# Substitutions in a nanobody modelled against a Rieske domain-containing protein

Target, a Rieske domain-containing protein: MTDWIRVCATSDLLPGEFQVAFDGDTAIAVFNIDGSLYAVEDICTHDGGELAGGPIEGFEVECPRHGAKFDLRTGEALCAPAYVPIAKFPVKIENDQVWTRDDR

Starting nanobody (VHH), numbered sequentially along the chain: AVQLQASGGGFVQPGGSLRLSCAASGFTDSIYYEGWFRQAPGKEREFVSAISVGTGRTYYADSVKGRFTISRDNSKNTVYLQMNSLRAEDTATYYCAAWAYDGDGSPRGIIYWGQGTQVTVSS

Structure prediction before any mutation:
């Protein structure tokens, strides 16, 4: 059973921000979109590189290198050059802390 | 391929300091995270720290936060782990790692591992 890992205090993850935490060798990016939290693997499935830090519009994050877009709510790849979804992970708030885990 | 050479381990008393180094060579332009794991006898390998090559953001396991500092010298393709206020529970083999992208059409990157360097904290 995979244990929850602490990402940050809720006060350190404001709307429009993201934080990254490592569950073992899995980098997980947690985004705050208008008060709701979404956790996805910090990977662009086009090239295998870092995803977080690219532009965000609505629930879409854009890979900074080649413009692939992903829906943070579902993990779906929304446009070329990516065609494979990113992994979604559970996220919760407990005792004013944000928690996630690689539940795969 | 990427090759990682870790060094800087040793014996130190509690409260002491050590600085680990990890030099990367090969196709280093593909690396987007570098970091450190550690493994004590009878335990699973655990995450210690990572740094983003592109942004310089740093990440730490809770057990080392405030005591360890990761940094990178881009000109030397070398990442460092400054370990201060060492405790007996920090005793482990420390492994450097690099997360590298795998190229077009690949949904997963590759993680390269260096050989371990031993850190022993004992009075």
């Amino acid at each position: 059973m995979t244990d929850w890992i602490r990402v940050c205090a809720t006060s350190d993850l404001l709307p429009g921000e993201f934080q990254v935490a490592f569950d073992g060798d899995t980098a997980i990016a947690v985004f705050n979109i208008d008060g709701s939290l979404y956790a996805v693997e910090d990977i662009c499935t086009h090239d295998g590189g870092e995803l977080a830090g690219g532009p965000i519009e609505g629930f879409e994050v854009e890979c900074p290198r080649h413009g692939a877009k992903f829906d943070l709510r579902t993990g779906e790849a929304l446009c070329a050059p990516a065609y494979v979804p990113i992994a979604k992970f559970p996220v919760k708030i407990e005792n004013d802390q944000v928690w996630t885990r690689d539940d795969r | 391929a990427v090759q990682l050479q870790a060094s800087g381990g040793g014996f130190v008393q509690p409260g002491g300091s050590l600085r680990l180094s990890c030099a990367a060579s090969g196709f280093t332009d593909s690396i987007y995270y570098e970091g450190w794991f550690r493994q004590a006898p009878g335990k699973e390998r655990e995450f210690v720290s990572a740094i983003s090559v592109g942004t310089g953001r740093t990440y730490y396991a809770d057990s080392v936060k405030g005591r360890f500092t990761i940094s990178r010298d881009n000109s030397k393709n070398t990442v460092y782990l400054q370990m201060n206020s060492l405790r007996a529970e920090d005793t482990a083999t420390y492994y450097c790692a690099a997360w590298a992208y795998d190229g077009d059409g690949s949904p997963r990157g590759i993680i390269y591992w260096g050989q371990g360097t031993q850190v022993t904290v004992s009075s």

All structures and binding outcomes described here came from computational prediction, and none was measured.

## CDR3 near target Thr45

The first candidate carried the binder substitution Pro107→Ser, which was predicted to weaken binding. In the starting design, this CDR3 proline lay against target Thr45 and Val84. The serine variant could not be placed reliably on the target, so its contacts were unknown, but losing the ring may have removed nonpolar contact and loosened the loop. The starting design remained the parent, the best design so far and the basis for the next candidate.

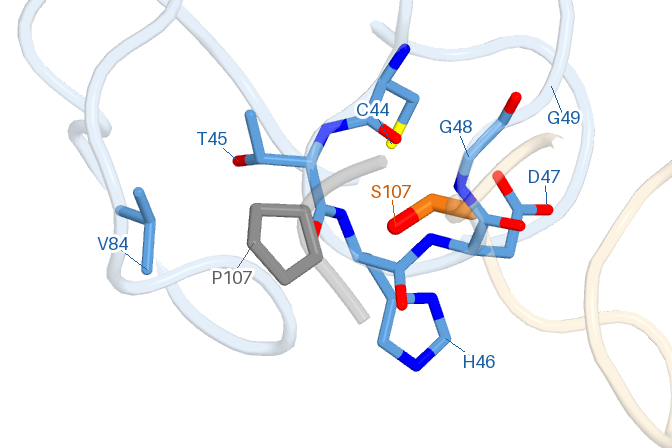
Pro107→Ser laid onto the parent's pose near target Cys44 to Gly49 and Val84, with the old side chain gray, the new one orange and target residues blue. Here and below, any dashes link polar atoms that lie close in one sampled model; some don't hold up in repeat predictions, and the text doesn't count them.

## CDR1 and CDR2 around target Glu50

With Tyr33→Val in CDR1, predicted affinity fell sharply. The tyrosine had rested against target Phe22 and Glu50 and formed hydrogen bonds to Asp42 and Glu50. No dependable complex emerged for valine, which probably lacked the reach to cover this patch and had no hydroxyl to offer its carboxylates.

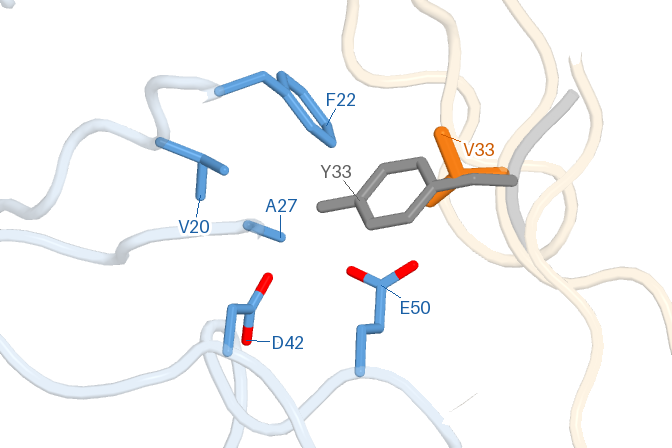
Tyr33→Val, with target Val20, Phe22, Ala27, Asp42 and Glu50.

Ser52→Glu in CDR2 was expected to give a weaker binder. The serine had been hydrogen-bonded to target Glu50, whereas the variant's binding mode was uncertain. A longer side chain may have been hard to accommodate here, particularly one that brought a second negative charge close to Glu50.

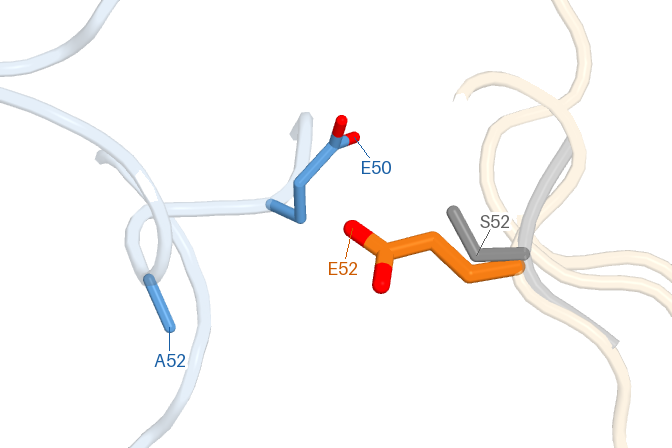
Ser52→Glu beside target Glu50 and Ala52.

Gly54→Asn, also in CDR2, was predicted to strengthen binding. Glycine had made no consistent contact, while asparagine formed a hydrogen bond to target Glu50. Binder Tyr33 lost its hydrogen bond and packing with that glutamate at the same time. A neutral amide can donate to a carboxylate without charge repulsion, which plausibly made the exchange favorable. This candidate became the parent.

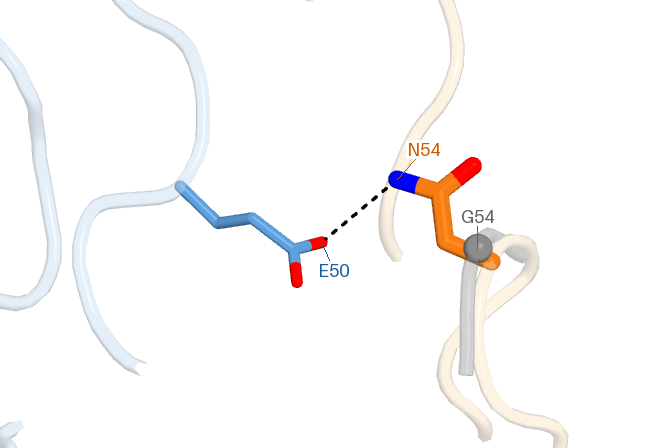
Gly54→Asn and target Glu50.

## CDR3 and CDR1, from target Phe22 to Glu50

The next candidate combined Glu34→Met/Trp99→Tyr/Ile110→Thr, and predicted affinity rose. Binder Trp99 had contacted target Phe22 and Asp25, with a hydrogen bond to the Asp25 backbone. Tyr99 kept both packing partners, added Thr26 and Ala27, and bonded to the Gly24 backbone instead. Binder positions 34 and 110 had no persistent target contact before or after.

The nanobody also shifted on the target. Its Tyr32 gave up packing and a backbone hydrogen bond at target Gly48 and met Ile43, its Tyr33 gained contact with Val20 and Glu50, and its Phe37 left Asp25. The broader fit of Tyr99 was a plausible contributor, but this comparison could not separate the three substitutions. All three were carried forward.

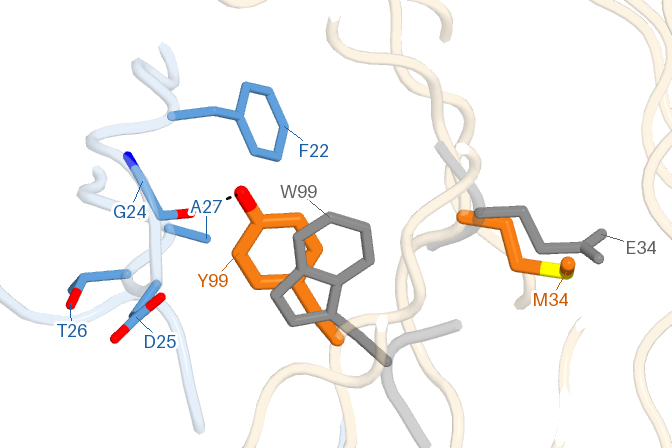
Trp99→Tyr and Glu34→Met, with target Phe22 and Gly24 to Ala27.

Tyr32→Asp/Tyr99→Ile/Arg108→His was predicted to weaken binding greatly. In the parent, Tyr32 covered target Ile43, Gly49 and Glu50, Tyr99 occupied the patch beside target Phe22, and Arg108 touched target Arg104 despite their like charges. The variant had no reliable placement. Removing two aromatic rings and adding an acid near target Glu50 were likely liabilities, although their individual costs were unresolved.

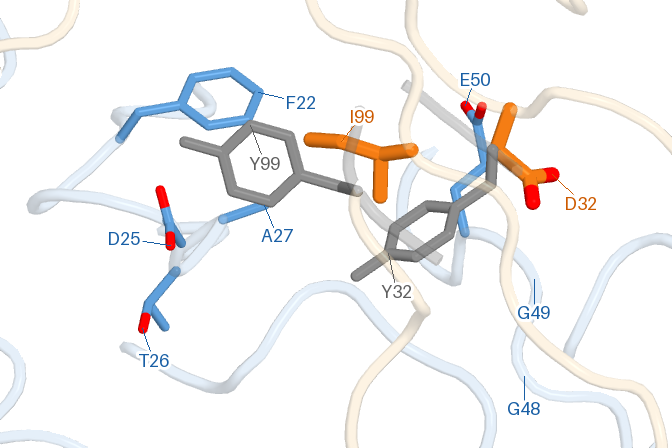
Tyr32→Asp and Tyr99→Ile, with target Phe22, Asp25 to Ala27 and Gly48 to Glu50.

A candidate bearing Ser106→Arg in CDR3 was expected to be a much weaker binder. The serine only grazed target Thr45 and Val84, and the arginine variant yielded no trustworthy complex. Such light contacts did not explain so large a loss, though the loop may have needed a small residue here.

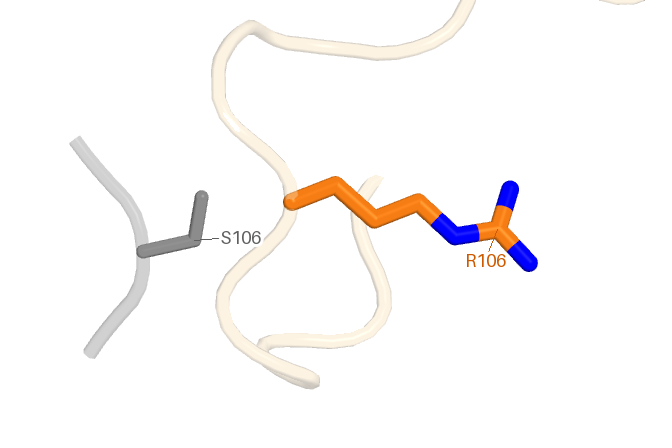
Ser106→Arg laid onto the parent's pose, with no target residue close enough to be drawn.

## CDR2 beside target Glu50

Predicted affinity fell steeply with Ser52→Trp. In place of the serine's hydrogen bond to target Glu50, the indole lay against Ile43, Gly49 and Glu50, the same residues that binder Tyr32 had covered. The nanobody shifted, with Tyr32 moving from target Ile43 and Glu50 to Asp47 and Gly48, and binder Tyr33 losing target Val20. The bulky ring appeared to gain its contacts by displacing a well-placed neighbor.

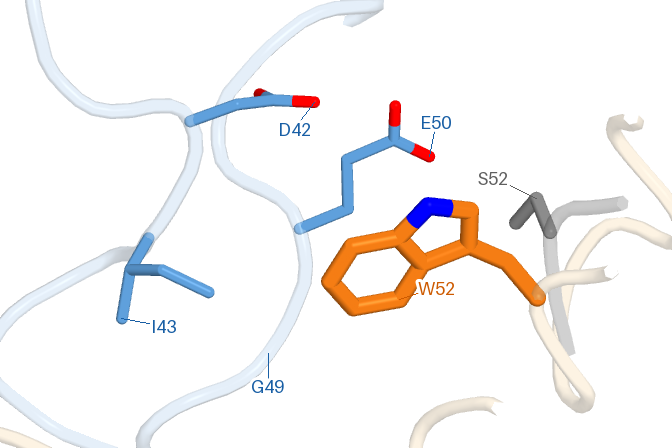
Ser52→Trp, with target Asp42, Ile43, Gly49 and Glu50.

## CDR3 along target Glu41 and Gly24 to Ala27

Gly109→Asp was predicted to weaken binding substantially. The backbone hydrogen bond from binder position 109 to target Glu41 survived, but the new carboxylate sat close to that same glutamate, and binder Arg108 lost contact with target Arg104. Repulsion between the acids was the likeliest cause, perhaps compounded by the loss of glycine's backbone freedom.

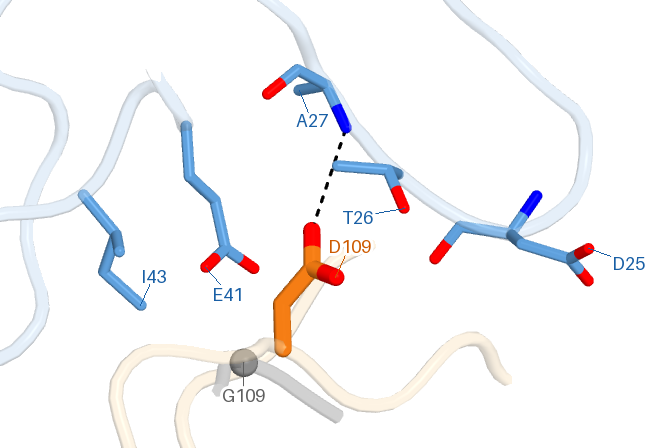
Gly109→Asp, with target Asp25 to Ala27, Glu41 and Ile43.

Tyr99→Ser brought a large fall in predicted affinity. The tyrosine had spanned target Phe22, Asp25, Thr26 and Ala27 while bonding to the Gly24 backbone, and the variant could not be positioned with confidence. Serine retained a hydroxyl but presumably could neither reach as far nor replace the ring's packing surface.

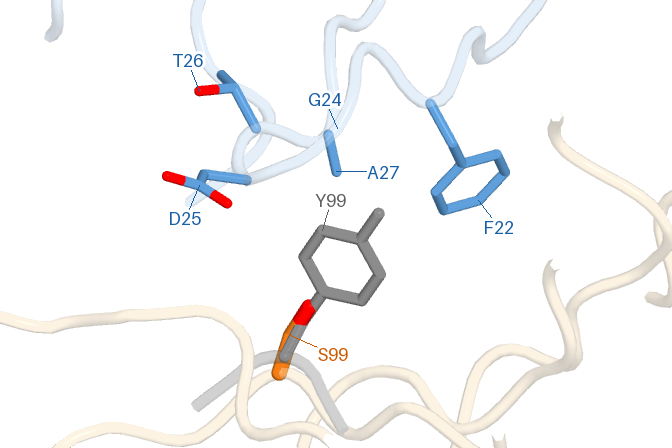
Tyr99→Ser laid onto the parent's pose, with target Phe22 and Gly24 to Ala27.

Tyr99→Trp, which restored the starting residue, was expected to make a far weaker binder. No well-defined complex replaced the one in which tyrosine had fitted between target Phe22 and Ala27. Tryptophan had been accommodated in the starting design, but alongside binder Met34 and Thr110 the predictions clearly preferred tyrosine. This suggested that ring size and hydrogen-bond geometry mattered in the shifted arrangement, without showing that Tyr99 alone had produced the earlier gain.

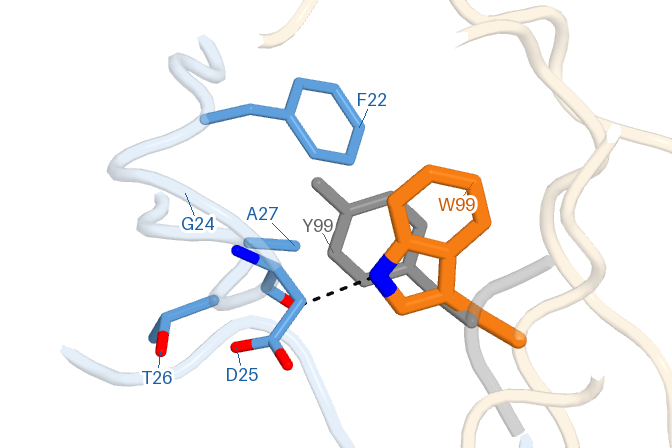
Tyr99→Trp, with target Phe22 and Gly24 to Ala27.

## The three loops around target Asp42 to Glu50

Ser52→Ala left predicted affinity essentially unchanged. Alanine lay against target Glu50 without the serine's hydrogen bond. Elsewhere, binder Ser30 gained contacts with target Asp47 and Gly48, and binder Tyr33 packed against Asp42, while individual contacts with target Val20, Gly24 and Ala27 were lost. Small size therefore seemed more important at position 52 than the hydroxyl, although the new contacts may have offered some compensation. The parent kept serine.

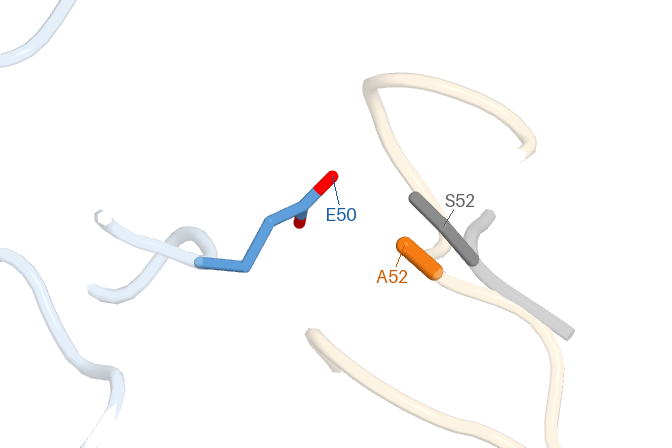
Ser52→Ala and target Glu50.

Predicted affinity rose with Asp102→Arg in the binder's CDR3. Neither the parent's aspartate nor the new arginine held a stable contact with the target, and the one contact gained was between binder Tyr101 and target Cys44. Direct contacts thus offered little explanation. Reversing the charge may have suited the acidic target at longer range, or adjusted the loop around Tyr101. This candidate became the parent.

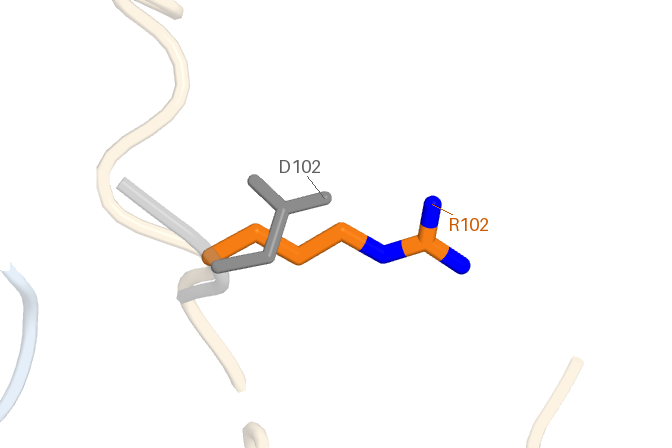
Binder Asp102→Arg, with no target residue near enough to be drawn.

Tyr33→Ala/Tyr59→Met/Tyr101→Asn was predicted to weaken binding severely. Binder Tyr33 had contacted target Phe22, Ala27 and Glu50 and bonded to Asp42, while Tyr59 had covered target Val20 and Phe22. Binder Tyr101 had lain across target Ile43, Cys44, Thr45 and Gly48, with a hydrogen bond to the Thr45 backbone. The variant found no convincing position, probably because so much aromatic surface was removed at once, but no single substitution could be blamed.

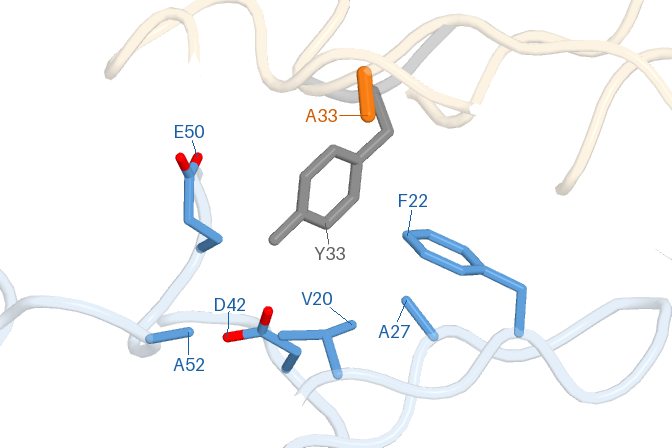
Tyr33→Ala laid onto the parent's pose, with target Val20, Phe22, Ala27, Asp42, Glu50 and Ala52.

The Ser52→Asp candidate was expected to be a much weaker binder. Aspartate still touched target Glu50, but a hydrogen bond had given way to two neighboring negative charges. Binder Tyr101 also lost its contact with target Cys44 and its bond to the Thr45 backbone. Because alanine had been tolerated and glutamate had not, added charge and bulk were likelier causes than the missing hydroxyl.

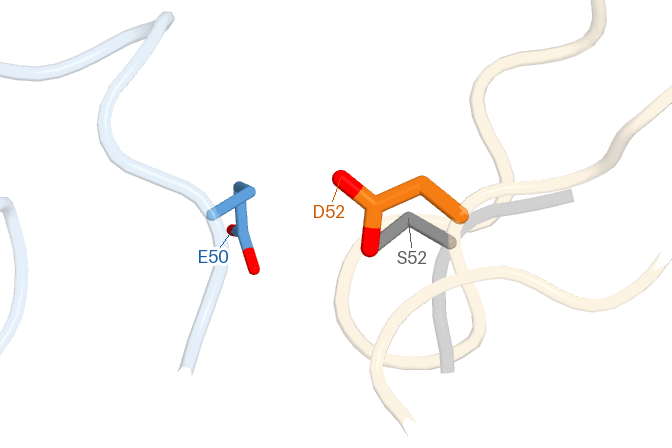
Ser52→Asp and target Glu50.

With Tyr33→Phe/Tyr101→Trp/Arg108→Lys, predicted affinity fell by a wide margin. Phe33 preserved the tyrosine's packing but lacked its hydrogen bond to target Asp42. Trp101 spread over target Ile43 and Thr45 to Gly48, without the Cys44 contact or the Thr45 backbone bond. Lys108 still touched target Arg104 but did not form the salt bridge that the parent's arginine made with target Asp102.

Among other adjustments, binder Asn54 moved its hydrogen bond to the backbone of target Glu50, and binder Tyr32 lost contact with that residue. Each substitution kept its chemical class yet gave up a specific polar interaction, and together these losses may have accounted for the result.

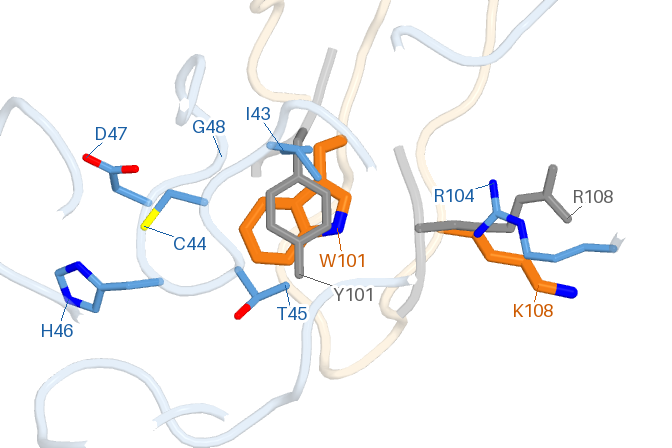
Tyr101→Trp and Arg108→Lys, with target Ile43 to Gly48 and Arg104.

Tyr32→Lys in CDR1 was predicted to weaken binding greatly. The ring had rested on target Ile43, Gly49 and Glu50, and the lysine variant gave no dependable model of the complex. Although lysine could in principle pair with Glu50, this surface appeared to need a broad, flat side chain more than a complementary charge.

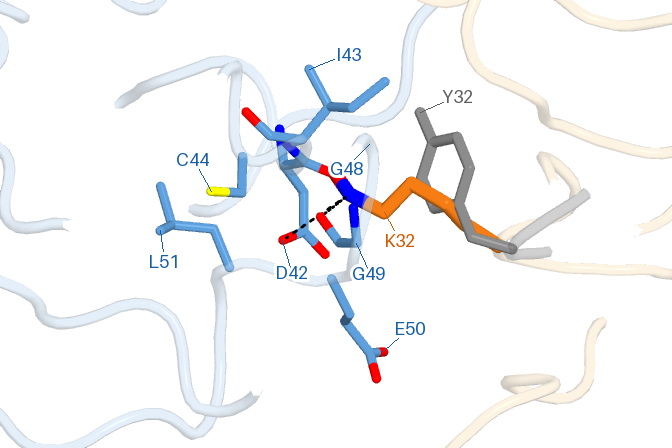
Tyr32→Lys, with target Asp42 to Cys44 and Gly48 to Leu51.

Asn54→Lys in CDR2 caused a steep fall in predicted affinity. The asparagine's hydrogen bond to target Glu50 disappeared, and lysine formed no salt bridge in its place, merely brushing target Arg65. Binder Pro107 gained contact with target Val84, while binder Tyr101 lost Cys44. The short amide probably matched the distance to Glu50 better than the long lysine, which ended up near another positive residue.

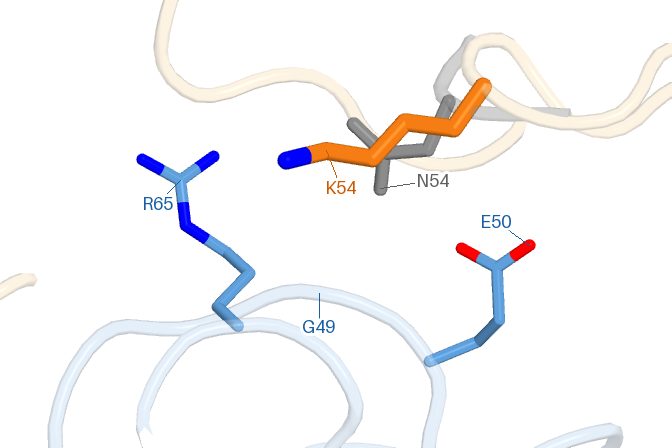
Asn54→Lys, with target Gly49, Glu50 and Arg65.

## The interface as a whole

The best design carried Glu34→Met/Gly54→Asn/Trp99→Tyr/Asp102→Arg/Ile110→Thr. It was expected to be a far stronger binder than the starting nanobody, and its interface was predicted with confidence.

Its sequence was: AVQLQASGGGFVQPGGSLRLSCAASGFTDSIYYMGWFRQAPGKEREFVSAISVNTGRTYYADSVKGRFTISRDNSKNTVYLQMNSLRAEDTATYYCAAYAYRGDGSPRGTIYWGQGTQVTVSS

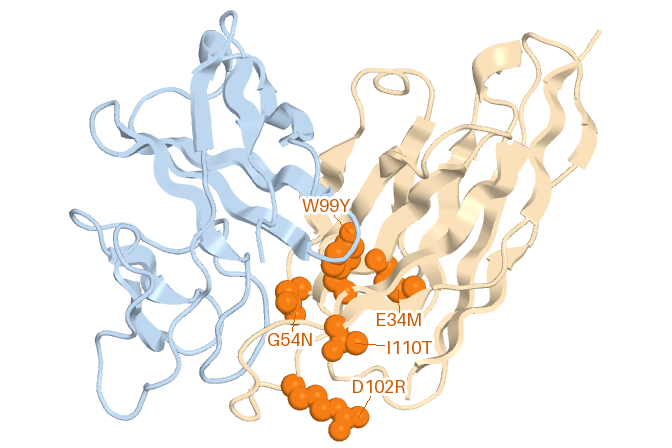
The whole final complex, with the target pale blue, the binder pale orange and the side chains that differ from the start as orange spheres.

The predictions favored a binder that laid tyrosines across two neighboring target surfaces. Around target Phe22, binder Tyr33 and Tyr99 combined ring packing with hydrogen bonds to target Asp42 and the Gly24 backbone, supported by binder Tyr59, Phe47 and Ala50. Binder Tyr32 and Tyr101 covered the stretch from target Ile43 to Glu50. Single substitutions supported tyrosine at positions 32, 33 and 99, whereas the case for Tyr59, Tyr101 and the salt-bridging Arg108 rested on modelled contacts and combined changes.

Facing target Glu50, the predictions favored a small, neutral serine or alanine at binder position 52 and a hydrogen-bonding asparagine at 54. In CDR3 they preferred arginine to aspartate at 102, and Ser106, Pro107 and Gly109 to the one alternative tried at each. They disfavored acids beside target Glu41 or Glu50, bulky residues at binder positions 52 and 106, and tryptophan at 99 once Met34 and Thr110 were present. Positive charge was no general remedy for this acidic target, since lysine at binder position 32 or 54 and arginine at 106 each sharply lowered predicted affinity.